# Fitting a nanobody to the strands of ribosomal protein uL6

The surface this nanobody covers is a patch of beta strands and adjoining loops, where exposed backbone and hydrophobic side chains lie among charged ones. It belongs to a bacterial protein containing the alpha-beta domain of large ribosomal subunit protein uL6.

Target sequence: MSKIGKRPIKLVQDVKVAFNNRVLEVKGPKGSLSSRHIGIDLVIDNETLSVIPSNEGSTKTALIGTTWKLINNMIHGVSQGFQKQLNLVGVGF

Starting nanobody: DVQLVESGGGSVQAGGSLRLSCAASGKTSRIRTMGWFRQAPGKEREGVAAGLVGNDYTYYADSVKGRFTVSLDNAENTVYLQMNSLKPEDTALYYCAADDFYIIGSLRTEDFAYWGQGTQVTVSS

Modelled complex:
């Protein structure tokens, strides 16, 4: 495990997720969000979601970290709501 | 669309065992969660157990922990419920349910999109 993305994202019970055709969808009590991710893969294991490099190309370390933060914010946003309105990178809110 | 067909219900004495099966057909490639709910006469439908497709994660209602085991056969799009140490309060119509999303720990009916017609389990004292 590298330093980047070393802690998988903890999934919460009131949020459900799907990753199909490079599109992550998250749904929760505060709404739904989606985002498109190229260059990485997502792995769901037990109650966690991990961001890993894609097999089909080189993946920059910064992309892993940025994707991790975006997804973590998406999960919190649909569960608890955002304290301030945030613009998401990639597929819109 | 997705069709779910339950089987394996029946009558059994308290302390006995039954195994339920649920086969999914149709557009099953996107199913990510499968599970079991039950409804006794005069009561609301309640979650029993569920598991994630392609994953070892399973979870249970407190009332069935240690007695029931859910398992999934990903190749056959089939979920099973092994029910041991059955009690009269387990008597209910058991429904198979499924969803296109990974559902982590929730057994709420509103989280599952697809439903079977149910199979009756009757436990006599």
């Amino acid at each position: 495990m590298s330093k980047i993305g070393k802690r998988p994202i903890k999934l919460v019970q009131d949020v459900k997720v799907a990753f199909n055709n490079r599109v992550l969808e998250v749904k929760g009590p505060k709404g739904s969000l989606s985002s498109r991710h190229i260059g990485i893969d997502l792995v769901i294991d037990n109650e966690t979601l991990s961001v890993i490099p894609s097999n089909e190309g080189s993946t920059k370390t910064a992309l892993i970290g940025t994707t991790w933060k975006l997804i973590n914010n998406m999960i919190h946003g649909v569960s608890q709501g955002f304290q301030k309105q945030l613009n998401l990178v990639g597929v819109g809110f | 669309d997705v069709q779910l067909v339950e089987s394996g219900g029946g009558s059994v004495q308290a302390g006995g065992s039954l195994r339920l099966s649920c086969a999914a057909s149709g557009k099953t490639s996107r199913i990510r969660t499968m599970g079991w709910f039950r409804q006794a006469p005069g009561k609301e439908r309640e979650g029993v157990a569920a598991g994630l497709v392609g994953n070892d994660y399973t979870y249970y209602a407190d009332s069935v922990k240690g007695r029931f085991t859910v398992s999934l056969d990903n190749a056959e799009n089939t979920v099973y419920l092994q029910m041991n140490s059955l009690k009269p309060e387990d008597t209910a119509l058991y429904y198979c349910a499924a969803d296109d999303f990974y559902i982590i720990g929730s057994l709420r009916t509103e989280d599952f999109a697809y439903w079977g017609q149910g199979t009756q389990v009757t436990v006599s004292s």

Each candidate alters the incumbent, the best design so far, and is compared with it. Substitutions are always in the binder, whose binding loops are CDR1, CDR2 and CDR3. Numbering runs sequentially along each chain. Every structure and outcome here is a computed estimate, not a measurement.

## 1. N55Y and R108N

Q: Binder Asn55 in CDR2 hydrogen-bonds to the backbone of target Ile44, while Arg108 in CDR3 grazes target Asp14. What do N55Y and R108N do?

A: Predicted affinity is far lower, and no reliable binding arrangement emerges. Tyrosine may be too bulky for asparagine's spot, though either substitution could be responsible.

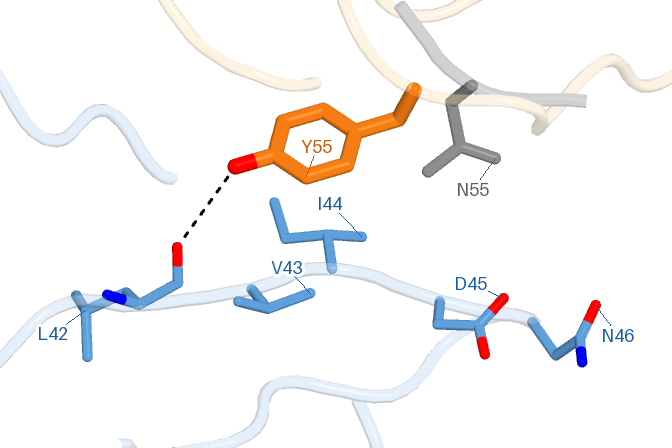
N55Y beside target Ile44, Asp45 and Asn46, with the old side chain gray, the new one orange and target residues blue. Each close-up shows one of several predicted models, with close polar atoms joined by dashes; only those that persist from model to model count as bonds in the text.

## 2. D100T and T109V

Q: In CDR3, Asp100 brushes target Ala18 and Thr109 makes no lasting contact. How do D100T and T109V fare?

A: The pair is predicted to be neutral and is not kept. Thr100 still brushes Ala18 and Val109 stays unengaged, so both positions appear peripheral.

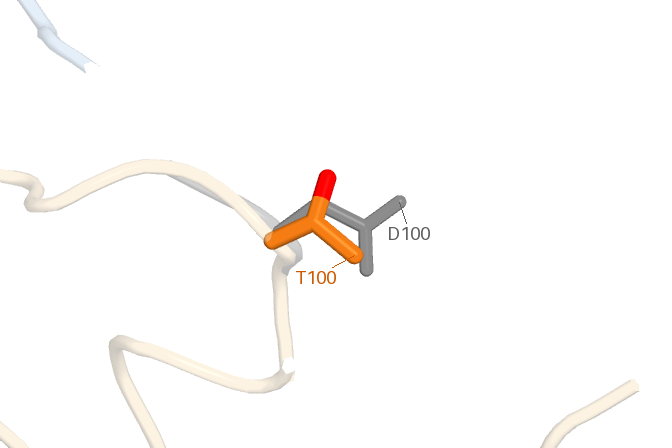
D100T, with no target residue near enough to draw.

## 3. F101N and G105N

Q: Phe101 in CDR3 lies across target Lys16, Val17, Ala18, Glu25 and Lys27, while binder Gly105 skims target Gln13. What follows from F101N and G105N?

A: The candidate comes out far behind in the prediction, without a dependable placement. Small, polar asparagine probably cannot replace a ring spanning two strands, although G105N may contribute.

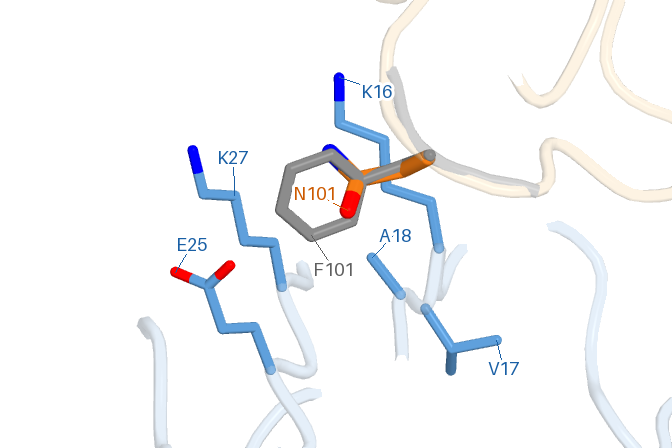
F101N laid onto the earlier design's pose, near target Lys16, Ala18, Glu25 and Lys27.

## 4. F101W and I104V

Q: F101W enlarges that same ring, and I104V shortens a CDR3 side chain resting on target Leu11 and Glu47. What is the effect?

A: It is predicted to be strongly deleterious. The modelled complex is too uncertain for contacts to explain why, but tryptophan may not fit where phenylalanine does.

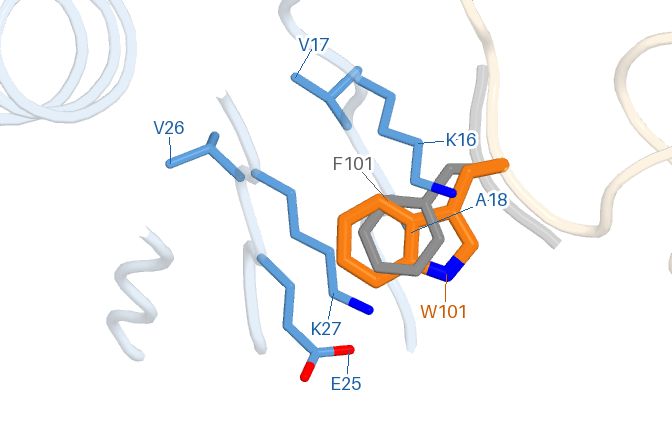
F101W near target Lys16, Ala18, Glu25 and Lys27.

## 5. Y57N and Y102D

Q: Tyr57 in CDR2 touches target Asn46 and Glu47, hydrogen-bonding to the latter. Tyr102 in CDR3 leans on target Val17 and Ile44 and pairs backbones with Val17. What about Y57N with Y102D?

A: Predicted affinity is much lower, with no trustworthy pose. Losing both rings plausibly removes too much packing.

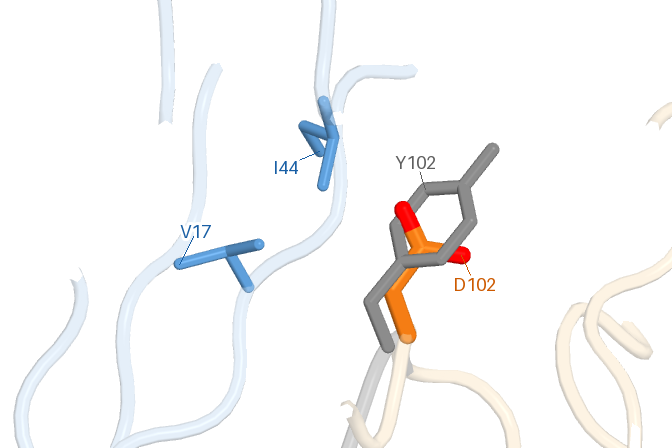
Y102D beside target Val17 and Ile44.

## 6. N55Y and Y102D

Q: Binder Asn55 and Tyr102 both contact target Ile44. What happens when N55Y and Y102D are combined?

A: This pairing falls far behind in the prediction and finds no convincing placement. A charged aspartate against hydrophobic Val17 and Ile44 is probably costly, though its effect is not isolated.

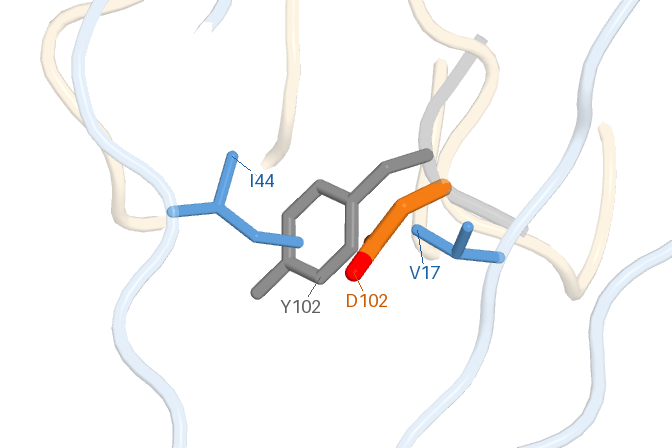
Target Val17 and Ile44 around Y102D.

## 7. L52W

Q: Leu52 in CDR2 only just reaches target Ile44 and Asn46. How does L52W compare?

A: It comes out ahead in the prediction and becomes the incumbent. Trp52 rests against target Ile44 and Asp45, suggesting that its broad ring fills space leucine leaves open. Binder Asn55 switches its hydrogen bond to target Asp45, and binder Tyr57 leaves Asn46.

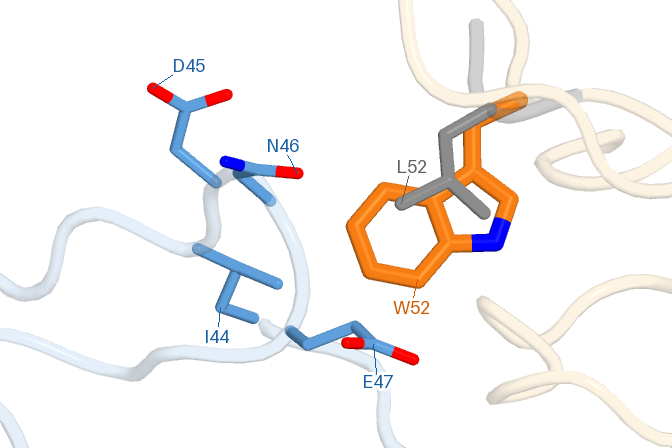
L52W alongside target Ile44, Asp45, Asn46 and Glu47.

## 8. N55L and F101E

Q: Binder Asn55 now bonds to target Asp45, and Phe101 still covers the target strands around Ala18. What do N55L and F101E bring?

A: Much lower predicted affinity, and no credible pose. Leucine's side chain cannot hydrogen-bond, and glutamate may be a poor substitute for a ring despite the nearby target lysines.

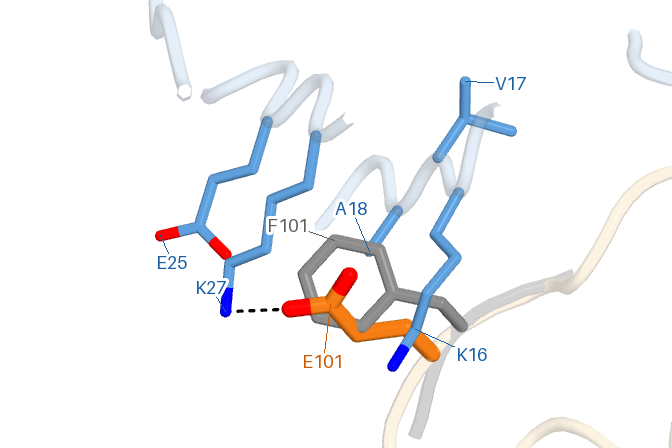
F101E near target Lys16, Ala18, Glu25 and Lys27.

## 9. N55S and I104V

Q: N55S shortens the binder's partner for target Asp45. I104V trims Ile104, currently against target Leu11, Val12, Gln13 and Glu47. What results?

A: The pair is predicted to be beneficial, and both are carried forward. Ser55 keeps the Asp45 bond, and binder Trp52 reaches Glu47. Val104 nestles against target Leu11, Val12, Gln13 and Val15, pairing backbones with Asp14 and Val15. The smaller valine may let the main chains approach, though serine could share the credit. Valine's fit here also casts suspicion on F101W in candidate 4.

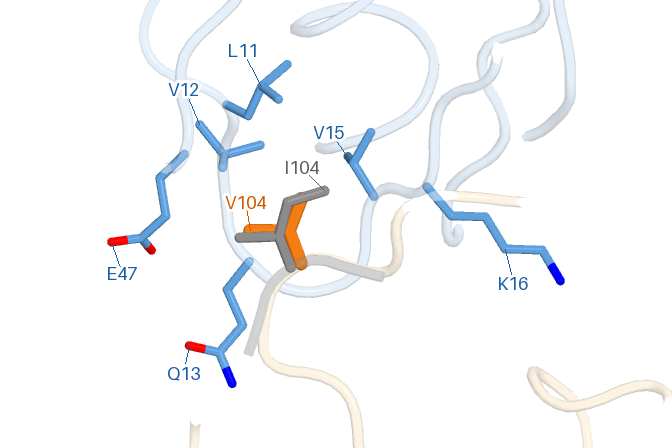
I104V among target Leu11, Val12, Gln13 and Val15.

## 10. W52I

Q: Binder Trp52 lies against target Ile44, Asp45 and Glu47. What does W52I do?

A: Predicted affinity is far lower. Ile52 makes no persistent contact, and binder Val104 loses both backbone bonds, suggesting that tryptophan also helps seat CDR3.

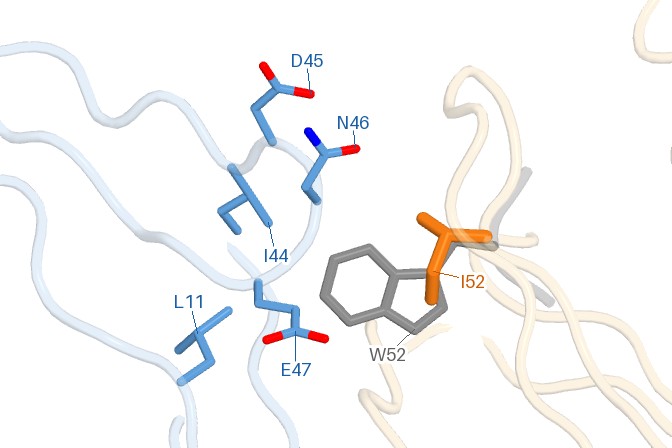
W52I near target Ile44, Asp45 and Glu47.

## 11. V104F

Q: Binder Val104 sits against target Leu11, Val12, Gln13 and Val15. How does V104F fare?

A: It comes out behind in the prediction. Phe104 reaches target Glu47 but loses the backbone bond to Asp14, and binder Tyr57 loses its bond to Glu47. The ring may prop the chains apart.

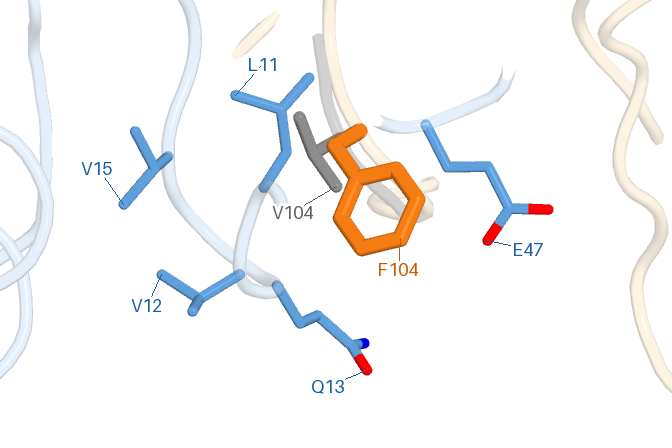
V104F among target Leu11, Val12, Gln13, Val15 and Glu47.

## 12. R32Q and Y102W

Q: Arg32 in CDR1 hydrogen-bonds to target Asn20, and binder Tyr102 meets target Val17 and Ile44. What comes of R32Q with Y102W?

A: Together they are predicted to be deleterious. Trp102 preserves tyrosine's contacts, but Gln32 disengages and binder Tyr57 loses its bond to target Glu47. The missing hydrogen bonds may explain the decline.

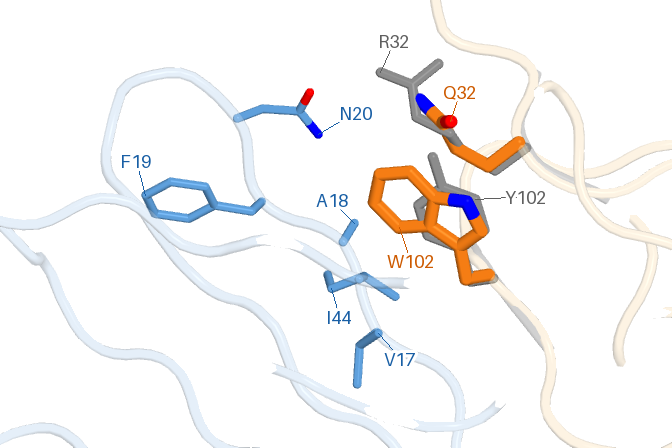
Y102W and R32Q with target Val17, Asn20 and Ile44.

## 13. S29F and W52L

Q: Ser29 in CDR1 has no regular partner, whereas binder Trp52 covers target Ile44, Asp45 and Glu47. What about S29F plus the reversion W52L?

A: Predicted affinity is lower. Phe29 finds no partner, Leu52 merely grazes target Asn46, and binder Val104 loses its backbone bonds. The resemblance to W52I points to the missing tryptophan.

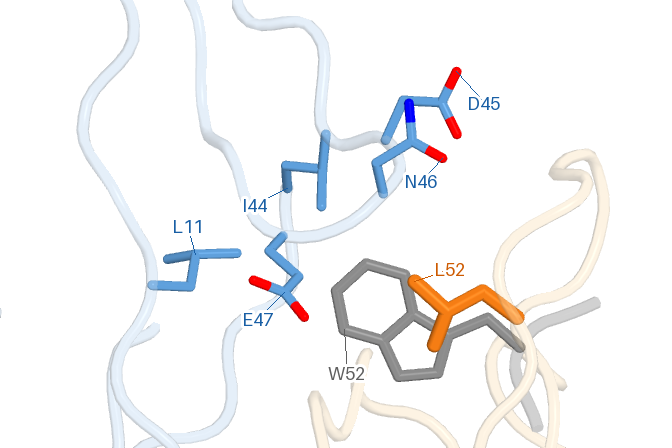
W52L near target Ile44, Asp45, Asn46 and Glu47.

## 14. G105R and D111Y

Q: In CDR3, Gly105 skims target Gln13, and the backbone of Asp111 bonds to target Lys16. How do G105R and D111Y compare?

A: The candidate comes out ahead in the prediction and takes over as incumbent. Arg105 hydrogen-bonds to target Gln13 and forms a salt bridge with Glu47. Tyr111 keeps the Lys16 bond, lies against target Asp14 and Lys16, and bonds to Asp14's backbone. Binder Ser106 also engages Asp14. Adding positive charge and removing negative charge probably suits these acidic neighbours.

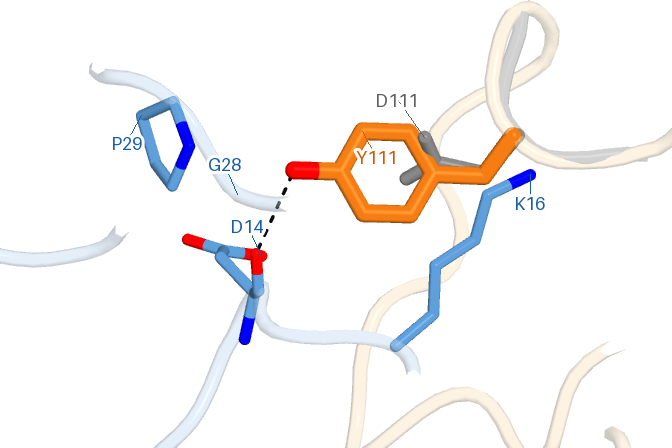
D111Y beside target Asp14, Lys16, Gly28 and Pro29.

## 15. R108V

Q: Binder Arg108 now forms a salt bridge with target Asp14. What does R108V change?

A: Predicted affinity is about the same, so the incumbent stays. Val108 makes no sustained contact. The bridge may be worth little, as is common for charge pairs exposed to water.

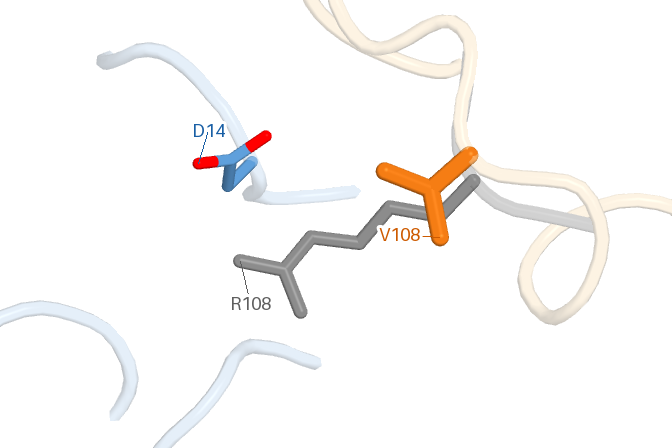
R108V near target Asp14.

## 16. F101Q and Y102I

Q: Binder Phe101 spans the target strands carrying Lys16 and Lys27, while Tyr102 touches target Ile44 and pairs backbones with Val17. What follows from F101Q and Y102I?

A: The combination is predicted to be deleterious. Ile102 keeps those contacts, but Gln101 misses target Glu25 and Lys27, and binder Arg32 and Trp52 also lose contacts. Narrower coverage at position 101 is a plausible cause, though not an isolated one.

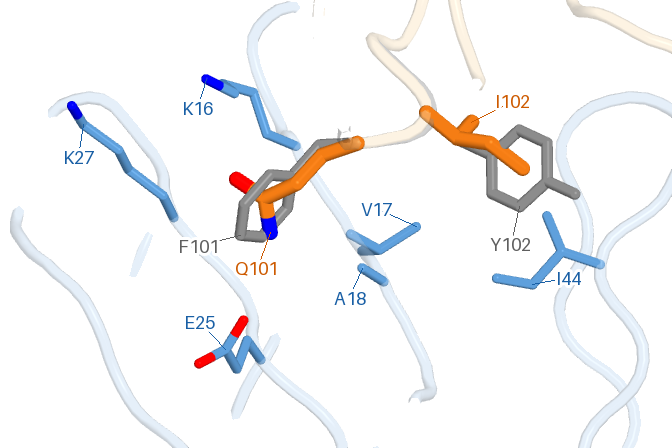
F101Q and Y102I with target Lys16, Val17, Glu25, Lys27 and Ile44.

## 17. I103L and R105G

Q: In CDR3, Ile103 rests on target Lys16, and Arg105 engages target Gln13 and Glu47. What do I103L and R105G do?

A: They come out behind in the prediction. Leu103 still meets Lys16, but Gly105 retains only a backbone bond to Gln13, and binder Ser106 releases target Asp14. This suggests that arginine contributes to candidate 14's gain.

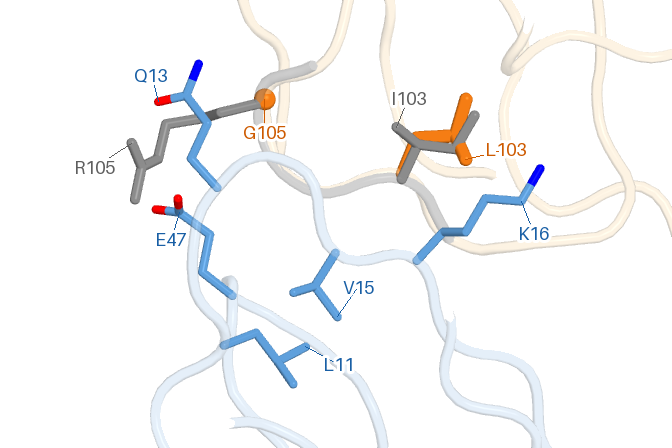
R105G and I103L near target Gln13, Lys16 and Glu47.

## What this target wants from a binder

Candidate 14 is the overall best, far ahead of the start in the prediction. It carries L52W, N55S, I104V, G105R and D111Y.

Final nanobody: DVQLVESGGGSVQAGGSLRLSCAASGKTSRIRTMGWFRQAPGKEREGVAAGWVGSDYTYYADSVKGRFTVSLDNAENTVYLQMNSLKPEDTALYYCAADDFYIVRSLRTEYFAYWGQGTQVTVSS

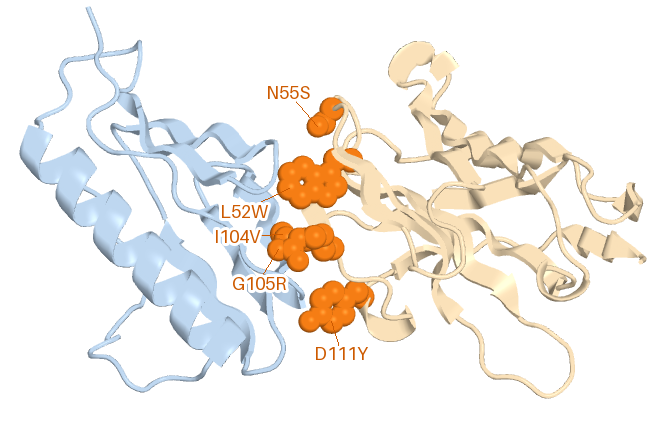
The final complex, with the target pale blue, the binder pale orange and side chains that differ from the start as orange spheres.

The predictions favor a CDR3 that pairs backbones with the target strand from Asp14 to Val17, using Tyr102 and a compact Val104, while the ring of Phe101 reaches across to the neighbouring strand. In CDR2, they favor a broad tryptophan at position 52 against target Ile44 and Asp45, beside a small hydrogen-bonding residue at 55.

Around that core, the preferred design meets target Glu47 with Arg105 and Tyr57, target Asp14 and Lys16 with Tyr111, and target Asn20 with Arg32. Binder positions 100, 108 and 109 appear tolerant.

The predictions disfavor smaller aliphatic side chains at 52 and a bulky ring at 104. Every candidate that replaces Phe101 or Tyr102, or puts tyrosine or leucine at 55, also falls behind, although those substitutions are never tested alone.